User: The target is the nucleoside triphosphatase YtkD from Bacillaceae.

Target sequence: MELFYDYLGSKVHFSFSSNEFNQEAKHVIVICYKEGQWLLTKHKKRGLEFPGGKLEEGECIEAAAKREVYEETGALIKELHWVAQYEVFEKNKSFCKAVYFAQIDQLIKKVDYLETDGPFFVTESQIEERRQEMFSYIMKDLVMDLCLKHVKEQLLSQNV

Starting minibinder: SSEIRSRFRDVMDALEDRIDEFGDVSDDLWDAFQQRMQRIAANISPDDDDIKAEYYQRFRDLLQ

Backbone model:
Amino acid sequence: MELFYDYLGSKVHFSFSSNEFNQEAKHVIVICYKEGQWLLTKHKKRGLEFPGGKLEEGECIEAAAKREVYEETGALIKELHWVAQYEVFEKNKSFCKAVYFAQIDQLIKKVDYLETDGPFFVTESQIEERRQEMFSYIMKDLVMDLCLKHVKEQLLSQNV
Amino acid sequence: SSEIRSRFRDVMDALEDRIDEFGDVSDDLWDAFQQRMQRIAANISPDDDDIKAEYYQRFRDLLQ
Repeated sequence: MELFYDYLGSKVHFSFSSNEFNQEAKHVIVICYKEGQWLLTKHKKRGLEFPGGKLEEGECIEAAAKREVYEETGALIKELHWVAQYEVFEKNKSFCKAVYFAQIDQLIKKVDYLETDGPFFVTESQIEERRQEMFSYIMKDLVMDLCLKHVKEQLLSQNV
Repeated sequence: SSEIRSRFRDVMDALEDRIDEFGDVSDDLWDAFQQRMQRIAANISPDDDDIKAEYYQRFRDLLQ
């Protein structure tokens, strides 16, 4: 369990274990990877970020992960791995987000990507510079630092 | 500069997303947000005053 404060000063509890939380995640973020590159989406307002969003009513989180990735990038997931969960506190309220890692099979070109302008691939050197203006604030916090480090060290390095 | 614009944009986008999640935010979070805006503003050059003015107007618009 990691404890820190986010960009707005809200308390965050973070864990690579889901059993440390009393509530289920209502949001998902999906770290997407294909053939040596990271797959982001071009959010029209926030900038470049990993796909994600809120669960729909009655939706399981893996279904939400697949749906959000497809909606925002057209990508089809080959493998999906749970990475972490975190809880953000606002006084007497809180919510949880889950982070997944997805290996991408193929992309389907779509006419409309809704809130995004579709897929955008970045290299390792480009994602190391994720504090640049083109990236959303979501890419720049400690959650993303922890999750990307974990994915690279525990999930990708095992198949070198 | 683009770095200063990015710092203001990140704070504003994060606040707007938090409001979308909870419908509103506490007075403590509003105060913390204002302090972050002030810290960003305190480190800018005169050449970036138009960026500051732009983002403070967005902040005022959120206050209604």

Model: All structures and shifts in binding here are computed predictions, with no measurement to confirm them.

User: The first trial gives the binder Ser2Ala, Asp10Glu and Leu29Tyr. What happens?

Model: The model finds this much less likely to bind, and cannot place it reliably. Binder Asp10 normally lies against target Tyr7 and Tyr137 and forms a salt bridge with Lys140. Glutamate's extra length, or tyrosine's bulk beside target Leu8 and Glu90, might disturb the fit. The starting design remains the template, the best so far.

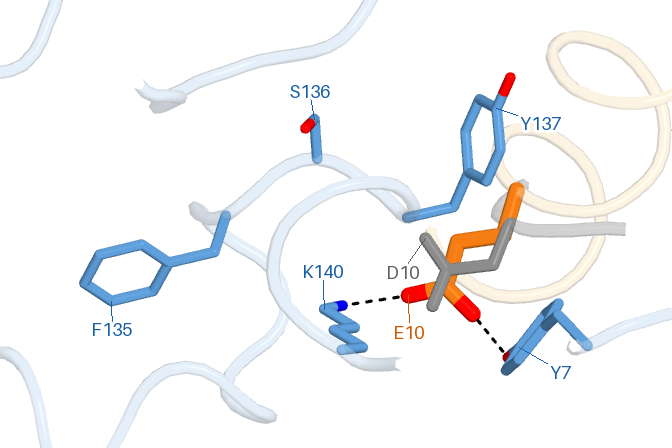
Asp10Glu near target Tyr7, Tyr137 and Lys140, with the old side chain gray, the new one orange and target residues blue. Here and below, any dashes link polar atoms that lie close in one sampled model; the discussion ignores those that don't recur across predictions.

User: What about Asp10Gln, Arg18Tyr, Glu21Arg and Leu29Phe?

Model: Predicted binding becomes far less likely, with no dependable pose. The replacements remove the charges that pair binder Asp10 with target Lys140 and binder Arg18 with target Asp6, though neither can be singled out.

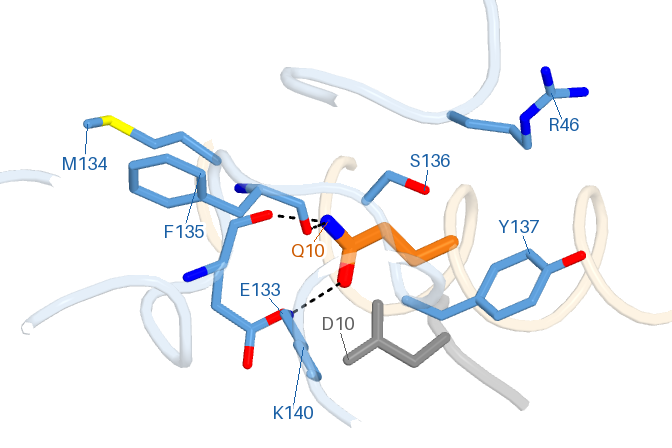
Asp10Gln beside target Tyr137 and Lys140.

User: And Glu21Gln alone?

Model: By the model, it is about as likely to bind, so the template stays. Glutamine keeps the hydrogen bond to target His27 and the contact with Phe95, suggesting that the charge is dispensable here.

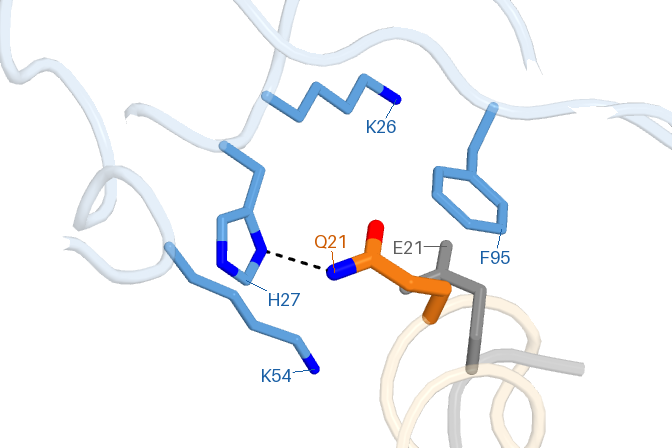
Glu21Gln with target His27 and Phe95.

User: How does Glu16Asp fare?

Model: The predicted chance of binding hardly moves, and it is not kept. The shorter acid still reaches target Lys45.

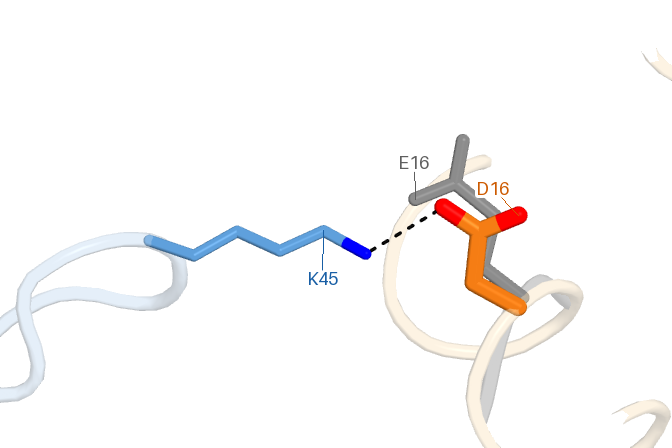
Glu16Asp and target Lys45.

User: What does Asp10Phe do?

Model: It leaves the design much less likely to bind in the model, with no trustworthy placement. This isolates binder position 10 in the first helix: a large ring cannot pair with target Lys140 and may crowd the neighboring tyrosines.

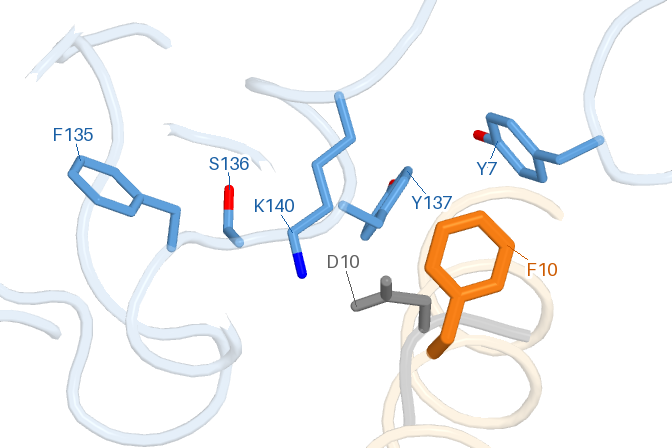
Asp10Phe among target Tyr7, Tyr137 and Lys140.

User: How about Arg5Tyr, Ala14Val and Ile40Val?

Model: This variant is less likely to bind, by the model, and is dropped. Binder positions 5 and 40 make no lasting target contact either way. Val14 touches target Leu8 and Tyr137 as alanine does, but binder Asp17 loses its salt bridge to Arg46. The branched valine may nudge the helix.

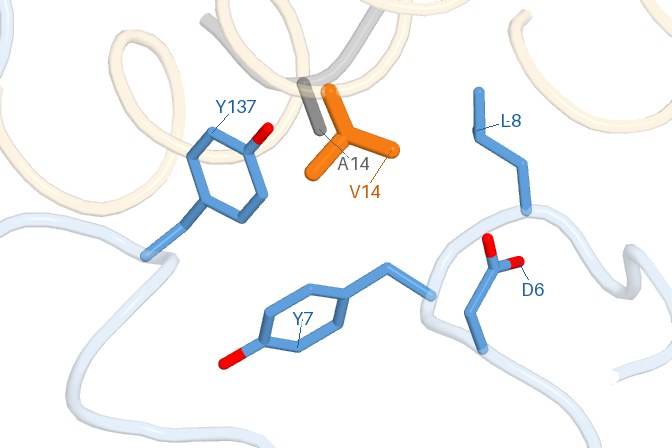
Ala14Val beside target Leu8 and Tyr137.

User: And Arg5Tyr, Asp10Tyr, Arg18Gln and Phe22Asn?

Model: The model rates binding far less likely and settles on no pose. Besides the charges at binder positions 10 and 18, this removes the Phe22 ring that rests against target Glu90, Lys93, Ser94 and Phe95. Any of these losses could contribute.

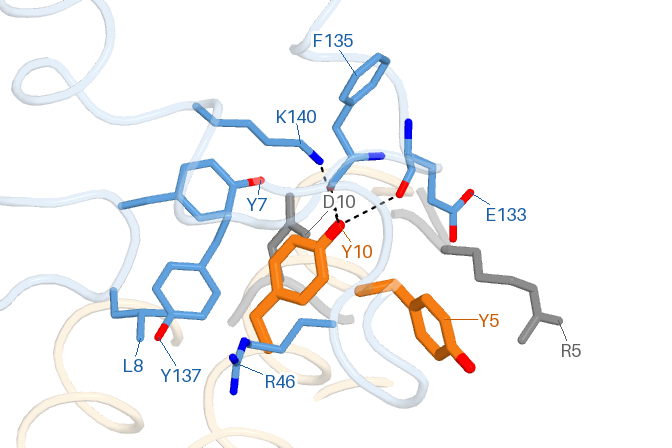
Asp10Tyr and Arg5Tyr, with target Tyr7, Glu133, Tyr137 and Lys140.

User: What follows from Asp13Glu, Asp17Gly and Asp24Thr?

Model: The modelled likelihood of binding is essentially unchanged, so the template stands. Binder position 17 gives up its bonds to target Arg46 and Tyr137, while the longer Glu13 reaches Lys45 and Arg46, perhaps compensating. Binder position 24 only grazes target Lys93 either way.

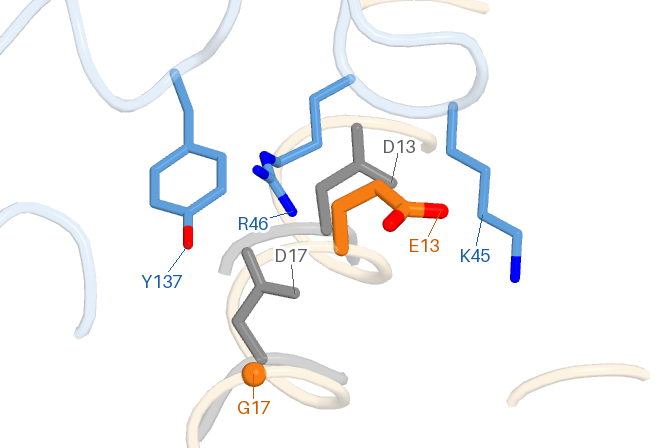
Asp13Glu and Asp17Gly near target Lys45, Arg46 and Tyr137.

User: What about Arg18Ala?

Model: Binding is predicted to be much less likely, and the pose becomes uncertain. Binder Arg18 pairs with target Asp6, lies against Leu8 and hydrogen-bonds to Ser10. Alanine has neither the reach nor the polar tip for that.

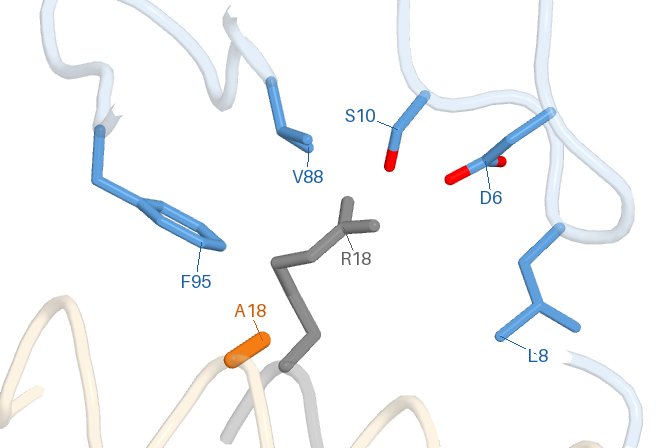
Arg18Ala facing target Asp6, Leu8 and Ser10.

User: And Arg18Leu, Val25Glu, Ser26His and Leu29Arg?

Model: This too is far less likely to bind by the model, with no reliable pose. Leucine cannot make arginine's polar bonds, and the binder's loop loses the Ser26 side chain that hydrogen-bonds to target Glu90. Their separate effects are unknown.

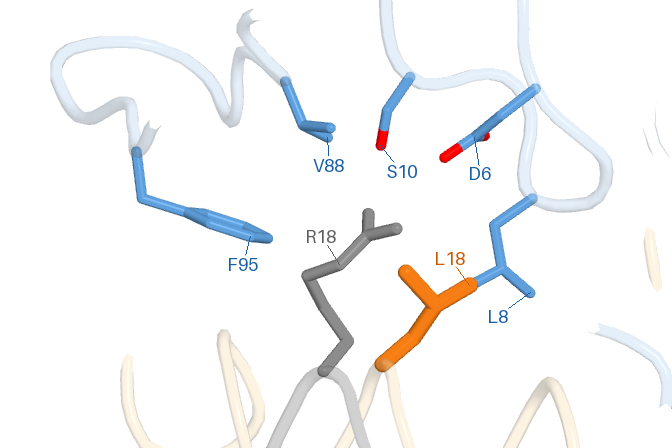
Arg18Leu, laid onto the template's pose, near target Asp6, Leu8 and Ser10.

User: How does Ala14Pro do?

Model: It is neither more nor less likely to bind in the model, and is not adopted. Proline often strains helices, but here it keeps the contacts with target Leu8 and Tyr137 and adds Tyr7, as binder Asp10 and Val11 lose touch with that ring.

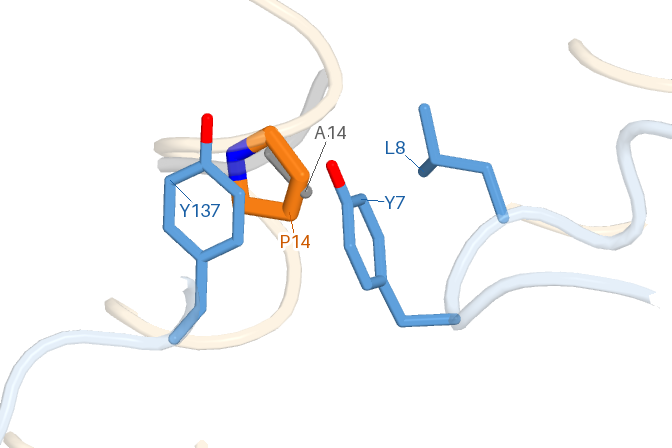
Ala14Pro with target Tyr7, Leu8 and Tyr137.

User: And Ala14Asp?

Model: The model makes it much less likely to bind and finds no convincing placement. A negative charge probably sits badly between target Leu8 and Tyr137, with acidic Asp6 nearby.

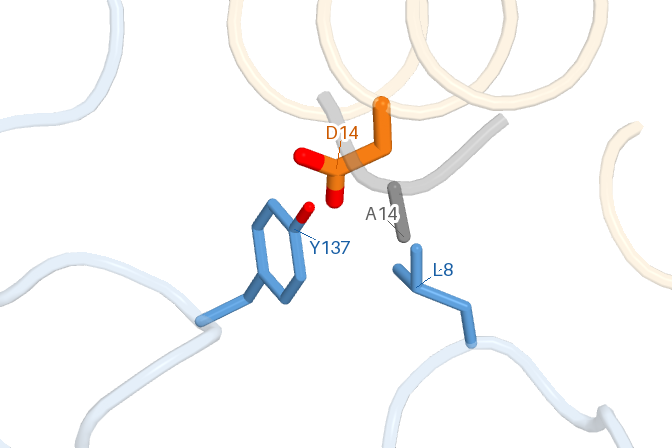
Ala14Asp beside target Leu8 and Tyr137.

User: What about Ala14Lys, Ser26Lys and Phe33Tyr?

Model: This design is more likely to bind, by the model, and becomes the template. Binder Lys14 retains the contacts with target Leu8 and Tyr137 and bonds to Asp6 and Ser10, while binder Arg18 shifts toward target Glu90 and Phe95. Lys26 gives up serine's bonds to Glu90, but Tyr33 in the second helix supplies a hydrogen bond there. The credit cannot be divided.

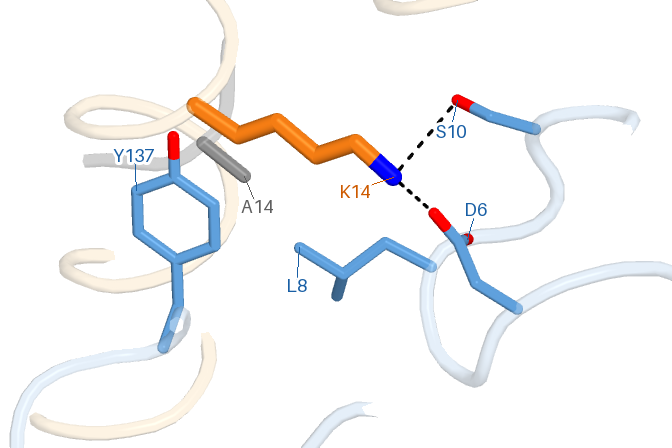
Ala14Lys with target Asp6, Leu8, Ser10 and Tyr137.

User: What happens with Asp13Pro, Asp20Glu and Arg36Asn?

Model: Against the new template, predicted binding is far less likely, and no pose is dependable. Binder Arg36 links the target's Leu8 and Gly9 backbone with Ser10 and Glu90, a span probably beyond asparagine. Proline might also distort the first helix.

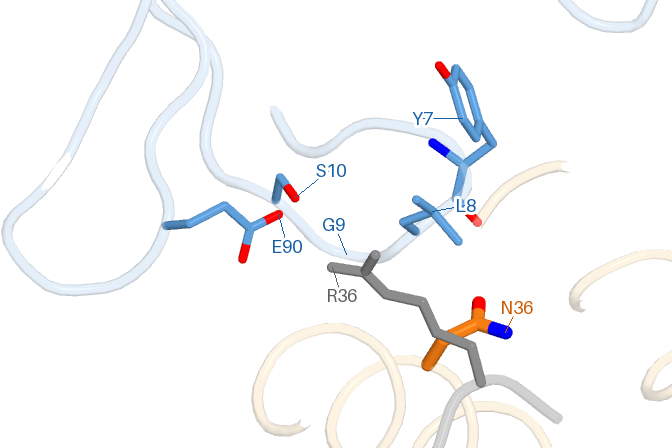
Arg36Asn near target Leu8, Gly9, Ser10 and Glu90.

User: And Asp10Asn, Asp13Tyr, Lys14Val and Leu29Phe?

Model: These make binding much less likely in the model. Binder Asn10 loses the bonds to target Tyr7 and Lys140, and Val14 those to Asp6 and Ser10. Tyr13 gains a hydrogen bond to the target's Lys45 backbone and Phe29 still touches Glu90, but the lost polar bonds seem to matter more.

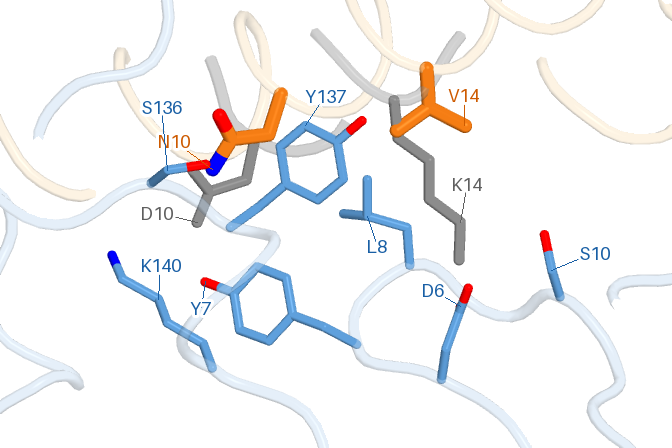
Asp10Asn and Lys14Val with target Asp6, Tyr7, Ser10 and Lys140.

User: How about Val11Phe, Asp17Tyr and Tyr33Lys?

Model: The result is less likely to bind, according to the model, and is set aside. Binder Phe11 gains packing against target Tyr7 and Leu8, and Lys33 pairs with Glu90. Tyr17, however, loses the bonds to target Arg46 and Tyr137. Since a variant with glycine there holds up, bulk may be part of the trouble.

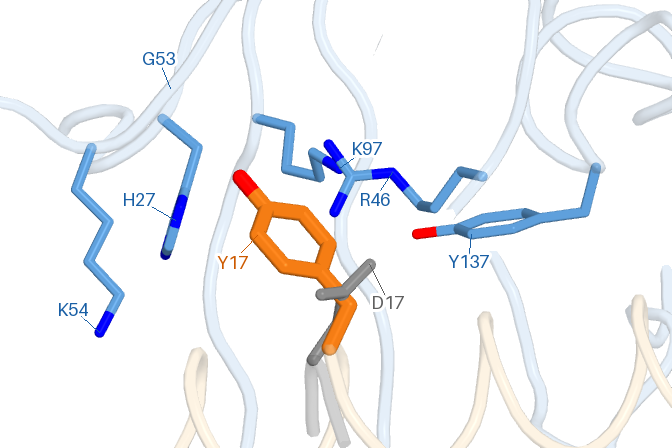
Asp17Tyr near target Arg46, Lys97 and Tyr137.

User: What does Lys14Gln do?

Model: By the model it is more likely to bind, and it becomes the template. Glutamine still lies against target Leu8 and Tyr137 and hydrogen-bonds to Asp6, so a positive charge appears unnecessary. Binder Glu21 gains a salt bridge to target Lys54, and binder Arg18 no longer sits close to the like-charged target Lys97, which may explain the gain.

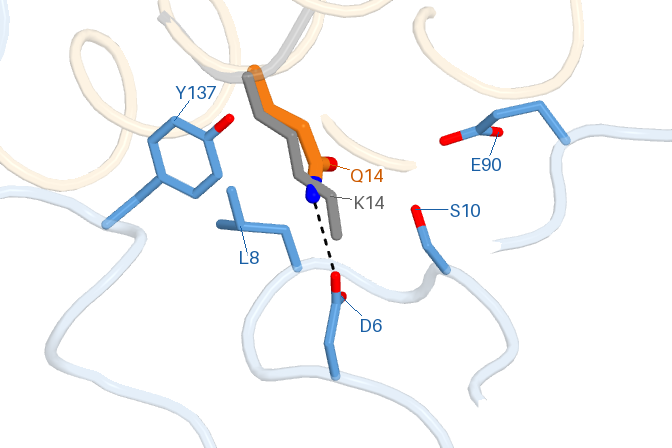
Lys14Gln with target Asp6, Leu8 and Tyr137.

User: And Asp13Asn, Lys26Asp, Ala32Ile and Ile40Val?

Model: Together they make predicted binding more likely, and all are carried forward. Binder Asn13 adds a hydrogen bond to the target's Lys45 backbone, Asp26 pairs with target Lys93, and Ile32 reaches target Glu90. Val40 stays off the interface. Any of the new contacts could be responsible.

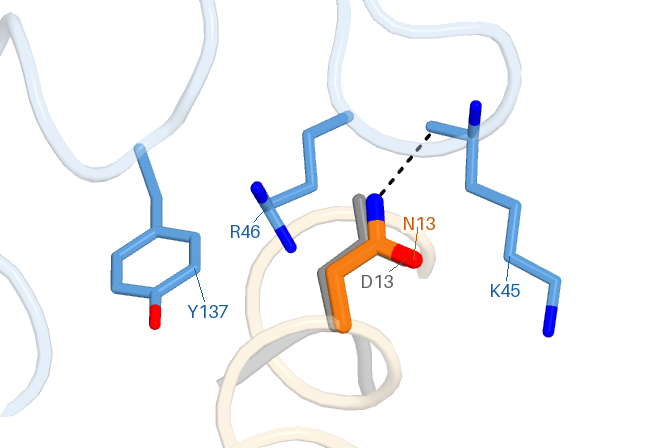
Asp13Asn beside target Lys45, Arg46 and Tyr137.

User: What about Asp17Tyr, Asp26Asn and Arg39Lys?

Model: The model finds this far less likely to bind, with no secure pose, so the template stays. The binder loses the acids that pair with target Arg46 and Lys93, and again has a bulky ring at position 17. Binder Arg39 only brushes target Leu8, so seems a less probable cause.

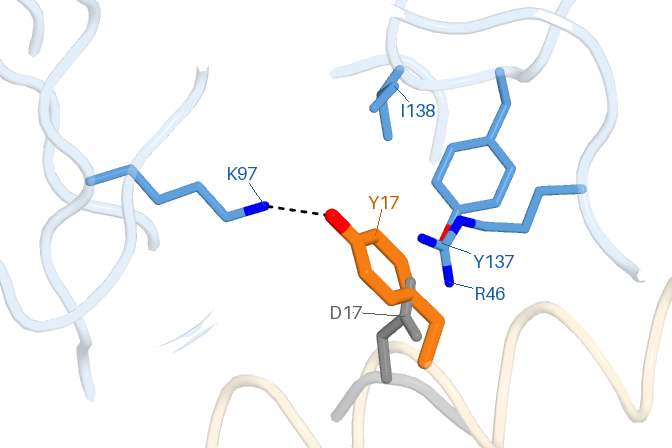
Asp17Tyr near target Arg46, Lys97 and Tyr137.

User: Which design is best overall?

Model: It is the one carrying Asp13Asn, Ala14Gln, Ser26Asp, Ala32Ile, Phe33Tyr and Ile40Val relative to the start. The model places it confidently and rates it far more likely to bind.

Final sequence: SSEIRSRFRDVMNQLEDRIDEFGDVDDDLWDIYQQRMQRVAANISPDDDDIKAEYYQRFRDLLQ

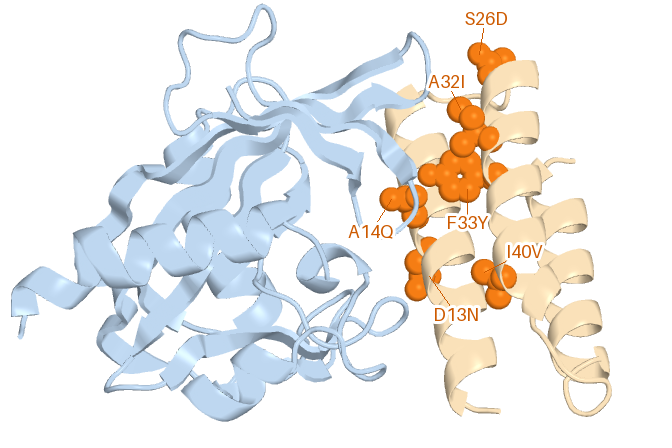
The whole final complex, with the target pale blue, the binder pale orange and side chains that differ from the start as orange spheres.

User: What does this target want from a binder?

Model: The predictions favor side chains that pack around target Leu8, Tyr137 and Phe95 while also making polar bonds. Binder Asp10, paired with target Lys140, and Arg18, finally against target Glu90 and Phe95, look central: every variant replacing either fares far worse. At binder position 14, glutamine is preferred, neutral and long enough to reach target Asp6.

The predictions also favor binder acids at 16, 17 and 26 facing target Lys45, Arg46 and Lys93, and hydrogen-bonding groups at 13 and 21. Binder Phe22, Leu29, Ile32, Tyr33 and Arg36 gather around target Glu90, though none is tested alone.

They argue against a ring at binder position 10, alanine at 18 and aspartate at 14. Less certainly, since other replacements accompany them, they disfavor valine at 14, tyrosine at 17 and a short side chain at 36.